The target is a CMP/dCMP-type deaminase domain-containing protein from an Armatimonadota bacterium. The site pairs an exposed strand with a neighboring helix and nearby loops, and the starting design is a 78-residue minibinder.

Target sequence: MAIPHRTAPKAVAISLVAYLHVVSESRPSKYFGGLLITDARGQPVEFVHNSVDAPSGFLWSGSEVRRVAVQVLAHSLFDGCLKSPALLVAPQALGPPAYCSEELAPSIPFAQVLGAGESGQTELSWIGSPPAPSTATSALAEELRRRKLLIEPFTRIERALREVYPQLSTSE

Starting binder: MKYKDALERLARDNGVDASAPLADLAKINRLVVSVMVFLVENQDGSKTLYAELEYADGSSELLRFPDENGVFVLRRRR

Predicted structure:
């Protein structure tokens, strides 16, 4: 029934989005990473996951350990990923964007989700310059916003990680 | 340096070859004052060893220990 368009709707529909999230248990310091690849409609295409035991206790700054843990998890997740996403999205809660910069970032646009404030509108903080309004990247980001896919996938990742790593299912 | 021995033993015990990166570090006349070790377990069961080294001069490096092509310095101090 629907008549396909070769230009804007089709280009956005075949674009892949990477969602990166990291969760941890309180103690010992174990961190779990998830990389969910979806299409522009939020349908899952690939899910990669890993875990890391990191130094814990009183000898190390917890924030510095977490910062490095996020970097190593992200790097290893991208190494294991078979798909080539056009956009990377991560929650602001992972920490400053440097955790996911330079050595991790393939040359693709990267944004942090700032969450839906009291206005209900989800905001993006782009690493580097925001994409120009007429670009495919900008169109993809707006499609994800329209479909309410800027936050929900992180909940999906957390749920998937709880399925894979039973120690997380009791930390709620 | 005792941290090198610890890293080498941990790598060996987990089937990771760390000999080349530790040999390269031995060429550098910088005193390591802190080491954080991360052993990532990937979903296929493979393991990847990372280490954050802090040097006495305040600089730091994040290393990934070997894959099929050896070791990489992923990040140097900015």
């Amino acid at each position: 029934m629907a008549i396909p368009h070769r230009t804007a709707p089709k280009a956005v529909a075949i674009s892949l989005v990477a969602y990166l999230h990291v969760v941890s248990e309180s103690r010992p310091s174990k961190y779990f990473g998830g990389l969910l690849i979806t299409d522009a409609r939020g349908q899952p295409v690939e899910f990669v996951h890993n875990s890391v035991d990191a130094p814990s206790g009183f000898l190390w700054s917890g924030s510095e350990v977490r910062r490095v843990a996020v970097q190593v998890l992200a790097h290893s997740l991208f190494d294991g990923c078979l798909k080539s996403p056009a956009l990377l999205v991560a929650p602001q809660a992972l920490g400053p964007p440097a955790y996911c910069s330079e050595e991790l970032a393939p040359s693709i646009p990267f944004a942090q989700v700032l969450g839906a404030g009291e206005s209900g509108q989800t905001e993006l903080s782009w690493i580097g310059s925001p994409p120009a309004p007429s670009t495919a990247t900008s169109a993809l980001a707006e499609e994800l916003r329209r479909r309410k896919l800027l936050i929900e996938p992180f909940t999906r990742i957390e749920r998937a990680l709880r399925e894979v790593y039973p120690q997380l299912s009791t930390s709620e | 340096m005792k941290y090198k021995d610890a890293l080498e033993r941990l790598a060996r015990d987990n089937g990771v070859d760390a000999s080349a990166p530790l040999a390269d570090l031995a060429k550098i006349n910088r005193l390591v004052v802190s080491v954080m070790v991360f052993l990532v377990e990937n979903q296929d069961g493979s393991k990847t060893l990372y280490a954050e080294l802090e040097y006495a001069d305040g600089s730091s490096e994040l290393l990934r220990f070997p894959d099929e092509n050896g070791v990489f310095v992923l990040r140097r101090r900015r």

Every structure and binding outcome here is computed, not measured. Each round mutates the baseline, meaning the best binder so far.

## Round 1: Positions 5, 29 and 39

The mutations are D to E at position 5, N to D at 29 and L to P at 39. Only L39 reaches the target, grazing its S51, V52 and D53. Is predicted binding stronger or weaker?

Stronger, and all three carry forward. P39 rests against target D53 and forms a backbone hydrogen bond with it, which may secure the pairing of binder and target strands.

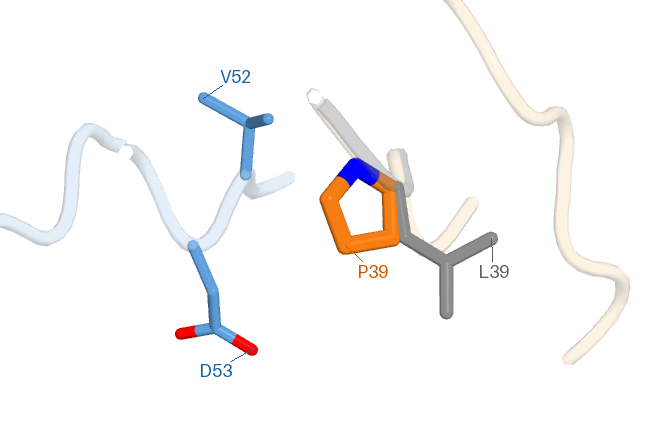
L to P at position 39, with the old side chain gray, the new one orange, and target V52 and D53 blue. In every panel, a dashed line is a polar contact in that particular model; a bond that most other predictions lack is treated as absent in the text.

## Round 2: Positions 38, 74 and 75

Next come F to N at position 38, L to Q at 74 and R to I at 75. F38 sits among target V52, A54, P55, V68, A69 and V72, while L74 touches target H75, and R75 meets target Q71 and E103. What verdict describes the predicted effect?

Decline, and a large one. N38 keeps only target V72, and Q74 loses steady contact. A small polar side chain probably serves that hydrophobic patch poorly.

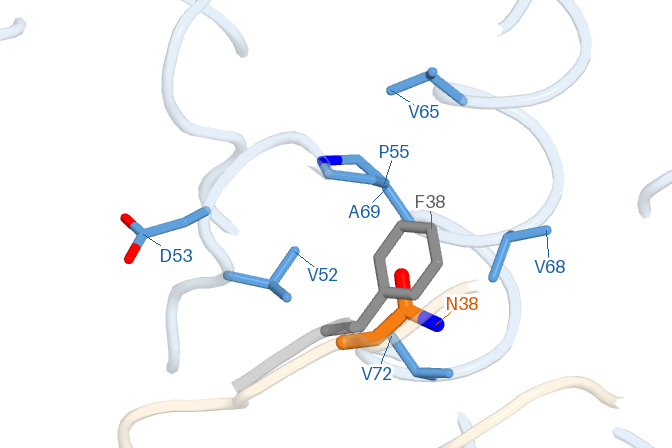
F to N at position 38, with target V52, P55, V68 and V72.

## Round 3: Positions 35, 43 and 72

This round tries V to M at position 35, Q to W at 43 and F to Y at 72. V35 skims target W60, Q43 meets target V48 and H49, and F72 touches target H75. Is less affinity predicted?

No, about the same, so the baseline stays. W43 preserves the backbone bond to target H49, which may explain the tolerance.

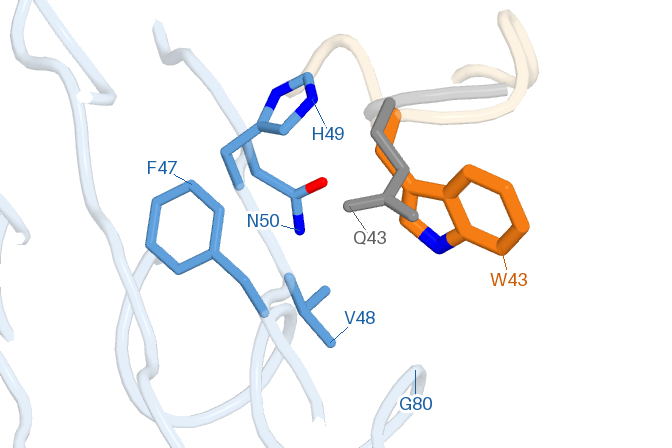
Q to W at position 43, with target V48, H49 and N50.

## Round 4: Positions 39, 42 and 62

Take P to F at position 39, N to Q at 42 and L to S at 62. P39 and N42 bond to target D53 and S76 respectively, and L62 covers target V68, Q71 and V72. Is this bad news for binding?

Yes, predicted binding suffers badly. Both bonds survive, but S62 hardly reaches the helix, and binder Q43 loses its backbone pairing. Lost hydrophobic cover is a likely contributor.

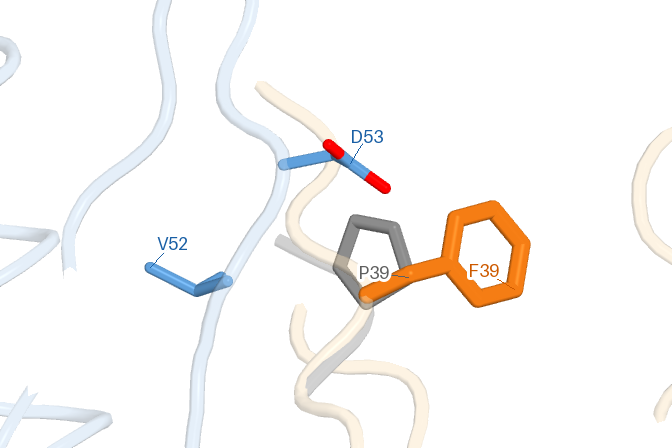
P to F at position 39, with target V52 and D53.

## Round 5: Positions 41, 50 and 52

Here we have E to N at position 41, Y to I at 50 and E to R at 52. E41 pairs with target S51, Y50 contacts target V72, H75 and S76, and E52 brushes target V68. Does the variant at least match the baseline?

No, it is predicted to fall far short. I50 retains only target V72, suggesting that tyrosine's reach and its hydrogen bond to target H75 are missed.

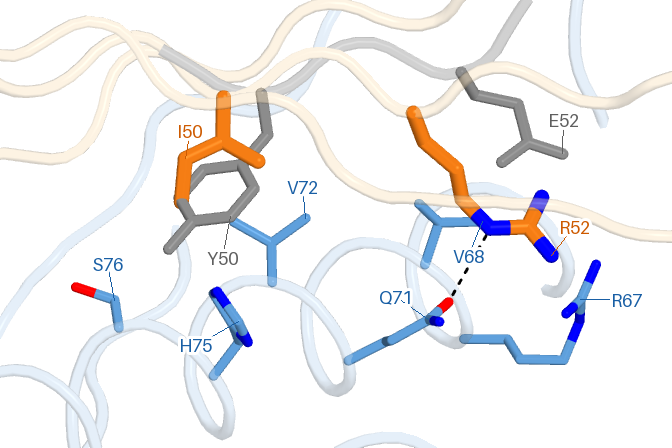
Y to I at position 50 and E to R at 52, with target V68, V72, H75 and S76.

## Round 6: Positions 40, 43 and 62

The mutations are V to I at position 40, Q to R at 43 and L to K at 62. V40 touches target N50, V52 and V72, while Q43 holds the target's strand and L62 its helix. Stronger or weaker?

Far weaker in the prediction, with no reliable bound arrangement to inspect. Crowding at 40 or charge at 62 could be responsible.

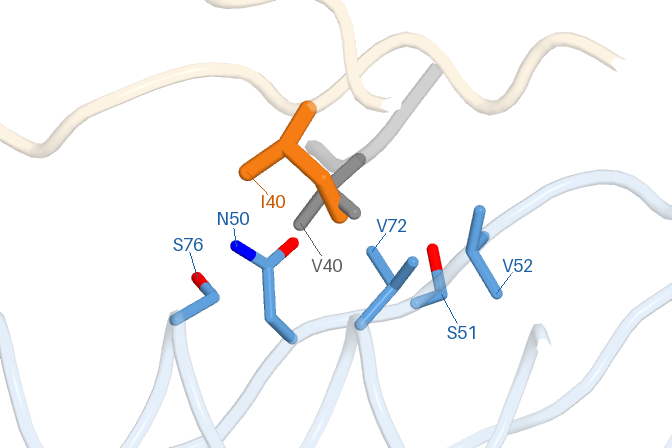
V to I at position 40, with target N50, V52 and V72.

## Round 7: Positions 28, 39 and 74

Now come I to V at position 28, P to L at 39 and L to F at 74. I28 has no steady contact, P39 meets target D53, and L74 touches target H75. What happens to modelled binding?

Decline. L39 keeps the backbone bond but loses proline's packing, and binder V40 and L62 shed helix contacts. Those losses may outweigh F74's added contact with target E103.

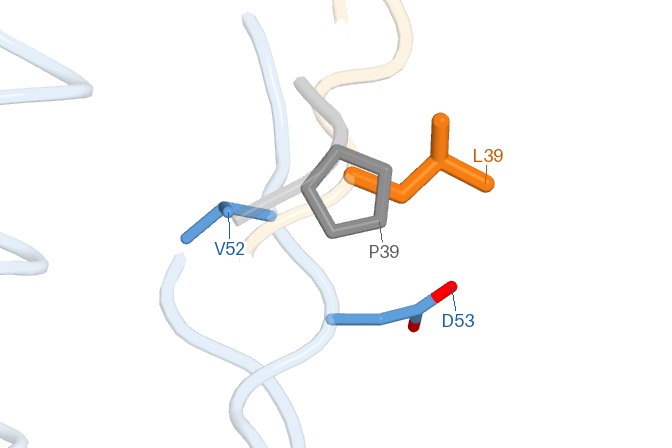
P to L at position 39, with target V52 and D53.

## Round 8: Positions 38, 41 and 42

This variant carries F to L at position 38, E to R at 41 and N to Y at 42. The old residues meet the target's hydrophobic patch, S51 and S76 respectively. Does it retain less affinity?

No, predicted affinity is about level, and the baseline stands. L38 covers much of the patch, R41 keeps the backbone bond, and Y42 lies against target N50 and S76. Leucine seems a workable hydrophobic substitute.

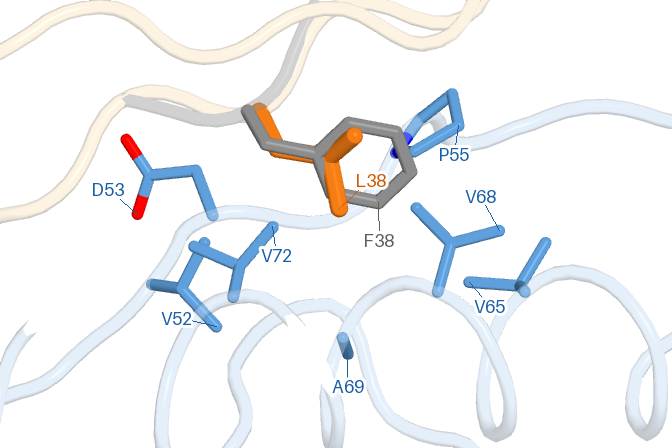
F to L at position 38, with target V52, V68, A69 and V72.

## Round 9: Positions 25, 41 and 67

Consider L to V at position 25, E to S at 41 and D to K at 67. Only E41 has a steady contact, its backbone bond to target S51. Bad news for binding?

No, good news: predicted binding rises, and all three join the baseline. S41 keeps that bond, while binder N42 and Q43 gain hydrogen bonds to target N50. Similar bonds appeared in round 3 without a gain, so the contacts don't fully explain this one.

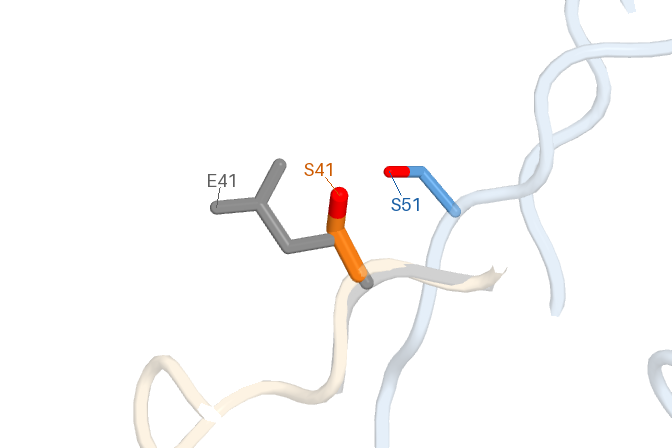
E to S at position 41, with target S51.

## Round 10: Positions 50, 64 and 77

Next are Y to L at position 50, R to M at 64 and R to E at 77. Y50 hydrogen-bonds to target H75 and S76, R64 forms a salt bridge with target D79, and R77 touches target H75 and E103. Does this clear the baseline's bar?

No, the prediction falls well below it. Those hydrogen bonds and the salt bridge disappear, and E77 only grazes its partners. Removing positive charges near acidic target residues probably adds to the cost.

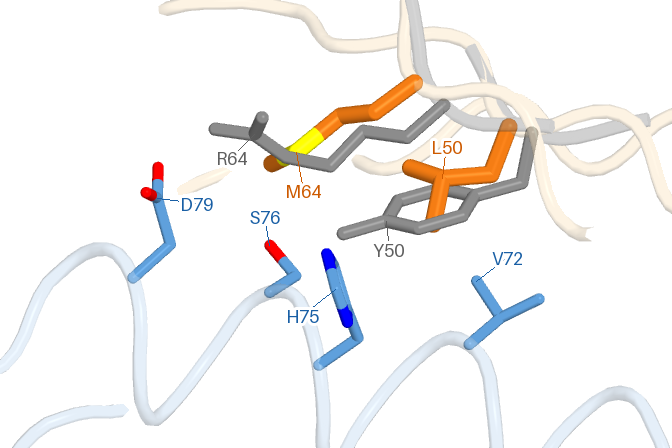
Y to L at position 50 and R to M at 64, with target H75, S76 and D79.

## Round 11: Positions 34, 40 and 42

The mutations are S to F at position 34, V to L at 40 and N to I at 42. S34 skims target W60, V40 touches target N50 and V52, and N42 bonds to that same N50. Is binding stronger or weaker?

Much weaker, as computed, and no dependable complex emerges. Extra hydrophobic bulk might disrupt the strand pairing, though there are no contacts to confirm it.

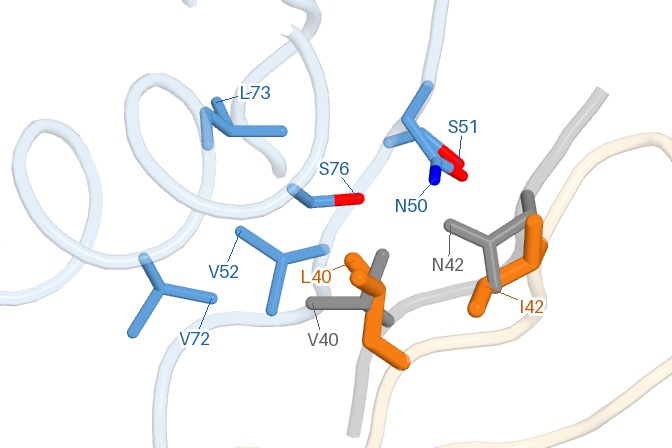
V to L at position 40 and N to I at 42, with target N50, V52 and S76.

## Round 12: Positions 31, 39 and 52

Try L to E at position 31, P to R at 39 and E to Y at 52. L31 has no steady contact, and P39 pairs with target D53. E52 now touches target V68 and forms a salt bridge with target R67. A verdict on the predicted effect?

Improvement, and all three carry forward. R39 preserves the backbone bond, while Y52 hydrogen-bonds to target R67 and rests on target V68. Its ring may cover the helix better while still offering a polar partner.

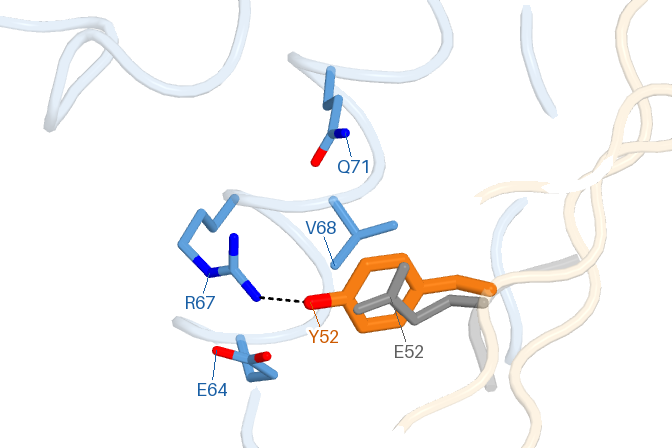
E to Y at position 52, with target R67 and V68.

## Round 13: Positions 36, 38 and 78

This round brings M to V at position 36, F to I at 38 and R to H at 78. M36 touches target P55, W60 and V68, F38 fills the hydrophobic patch, and R78 bonds to target D79's backbone. Is affinity lower?

Yes, much lower in the model. V36 loses target P55, I38 loses target A54, and H78 makes no steady contact. Shorter side chains that branch near the backbone may fit this surface poorly.

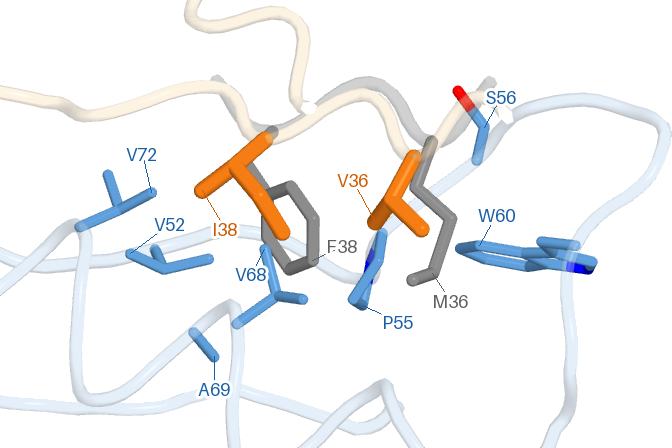
F to I at position 38 and M to V at 36, with target V52, P55, W60 and V68.

## Round 14: Positions 38, 43 and 50

Here come F to K at position 38, Q to H at 43 and Y to K at 50. The old residues meet the target's hydrophobic patch, strand and helix respectively. Does that spell trouble?

Yes, predicted binding drops sharply, with no trustworthy placement of the binder. Burying charged lysines against the target's valines is probably costly.

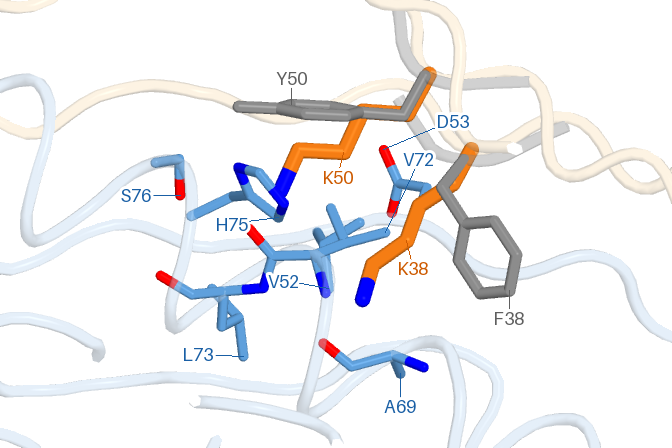
F to K at position 38 and Y to K at 50, overlaid on the baseline's pose, with target V52, V72 and H75.

## Round 15: Positions 38, 43 and 77

Take F to Y at position 38, Q to M at 43 and R to Q at 77. F38 occupies the patch, Q43 lies along target V48 to N50, and R77 touches target E103. Is this at least as good as the baseline?

Yes, it roughly matches it in predicted binding, without replacing it. Y38 keeps the ring's contacts and bonds to target V65's backbone, M43 keeps the strand pairing, and Q77 shifts to target H75. The preserved packing likely explains the tie.

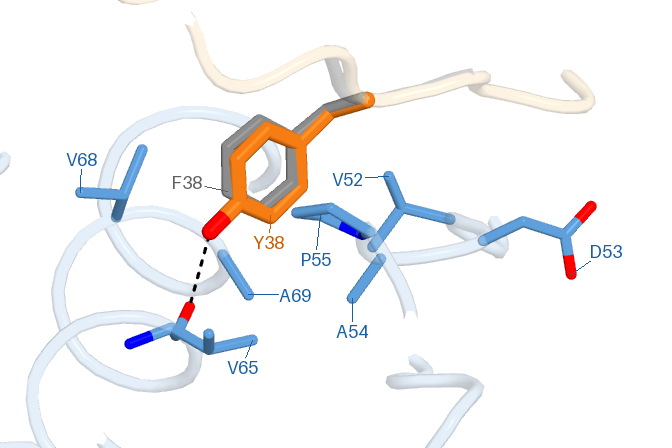
F to Y at position 38, with target V52, P55, V65 and V68.

## Round 16: Positions 39, 52 and 62

The mutations are R to M at position 39, Y to I at 52 and L to Y at 62. R39 pairs with target D53, Y52 meets target R67 and V68, and L62 covers target Q71 and V72. Stronger or weaker?

Weaker, by prediction. I52 loses the bond to target R67, and Y62 moves to target H75, S101, E103 and L104. These new contacts apparently don't repay the ones given up.

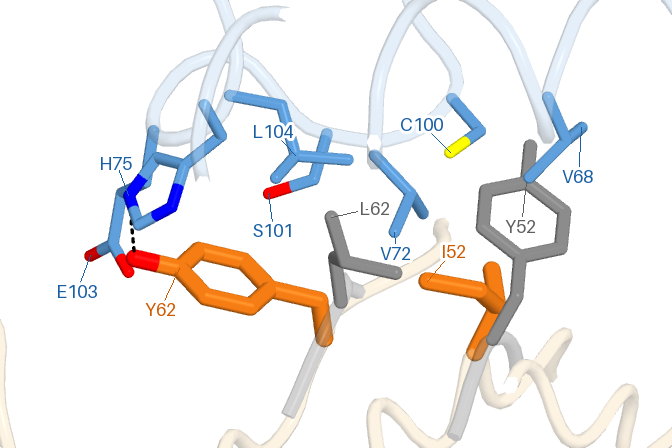
L to Y at position 62 and Y to I at 52, with target V68, H75, E103 and L104.

## Round 17: Positions 36, 38 and 43

Now try M to W at position 36, F to D at 38 and Q to T at 43. M36 and F38 cover the hydrophobic surface around target P55 and V68, and Q43 pairs with target H49. What is the verdict?

Decline, predicted to be steep, with no convincing bound structure. Aspartate's charge in the hydrophobic patch is a plausible cause, though tryptophan's bulk may contribute.

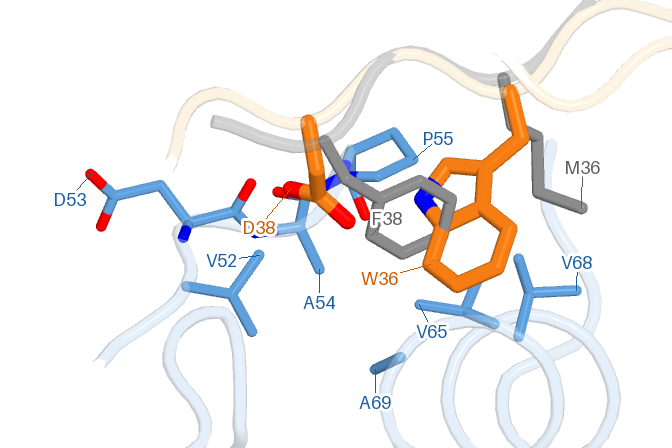
M to W at position 36 and F to D at 38, overlaid on the baseline's pose, with target V52, P55 and V68.

## Round 18: Positions 38, 50 and 77

This variant has F to E at position 38, Y to F at 50 and R to M at 77. F38 fills the patch, Y50 spans target V72, H75 and S76, and R77 touches target E103. Does it hold less affinity?

Yes, far less is predicted. E38 keeps only target P55 and V68, F50 keeps only target V72, and binder R39 loses its backbone bond. Both the charge and the missing hydroxyl may matter.

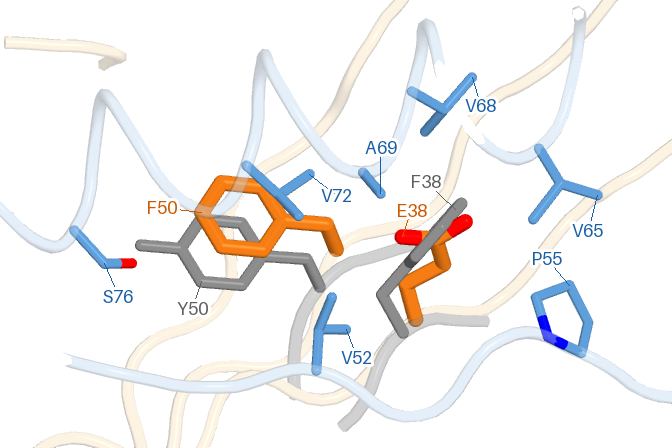
F to E at position 38 and Y to F at 50, with target P55, V68, V72 and S76.

## What this target wants

The best design comes from round 12, combines the mutations of rounds 1, 9 and 12, and is predicted to bind far better than the start, with a confidently modelled interface.

Final binder: MKYKEALERLARDNGVDASAPLADVAKIDREVVSVMVFRVSNQDGSKTLYAYLEYADGSSELLRFPKENGVFVLRRRR

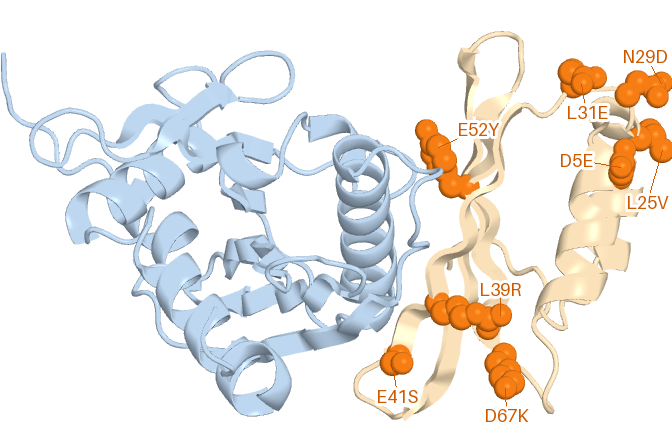
The final complex, with the target pale blue, the binder pale orange and side chains that differ from the start as orange spheres.

Because mutations always came in threes, preferences at single positions are inferences. The predictions favor a binder strand whose positions 39, 41 and 43 pair with the backbone of target D53, S51 and H49. Several different side chains preserve those bonds.

Beside that strand, they favor an aromatic residue or leucine at binder position 38, flanked by methionine at 36 and a compact valine at 40. Against the target's helix, they favor tyrosines at 50 and 52 and leucine at 62, with arginines at 64, 77 and 78 near the target's acidic D79 and E103.

The changes to avoid are those seen only in variants predicted to bind less well, chiefly charged or small polar residues at 38, isoleucine there together with valine at 36, larger side chains at 40, and replacement of binder Y50 or L62.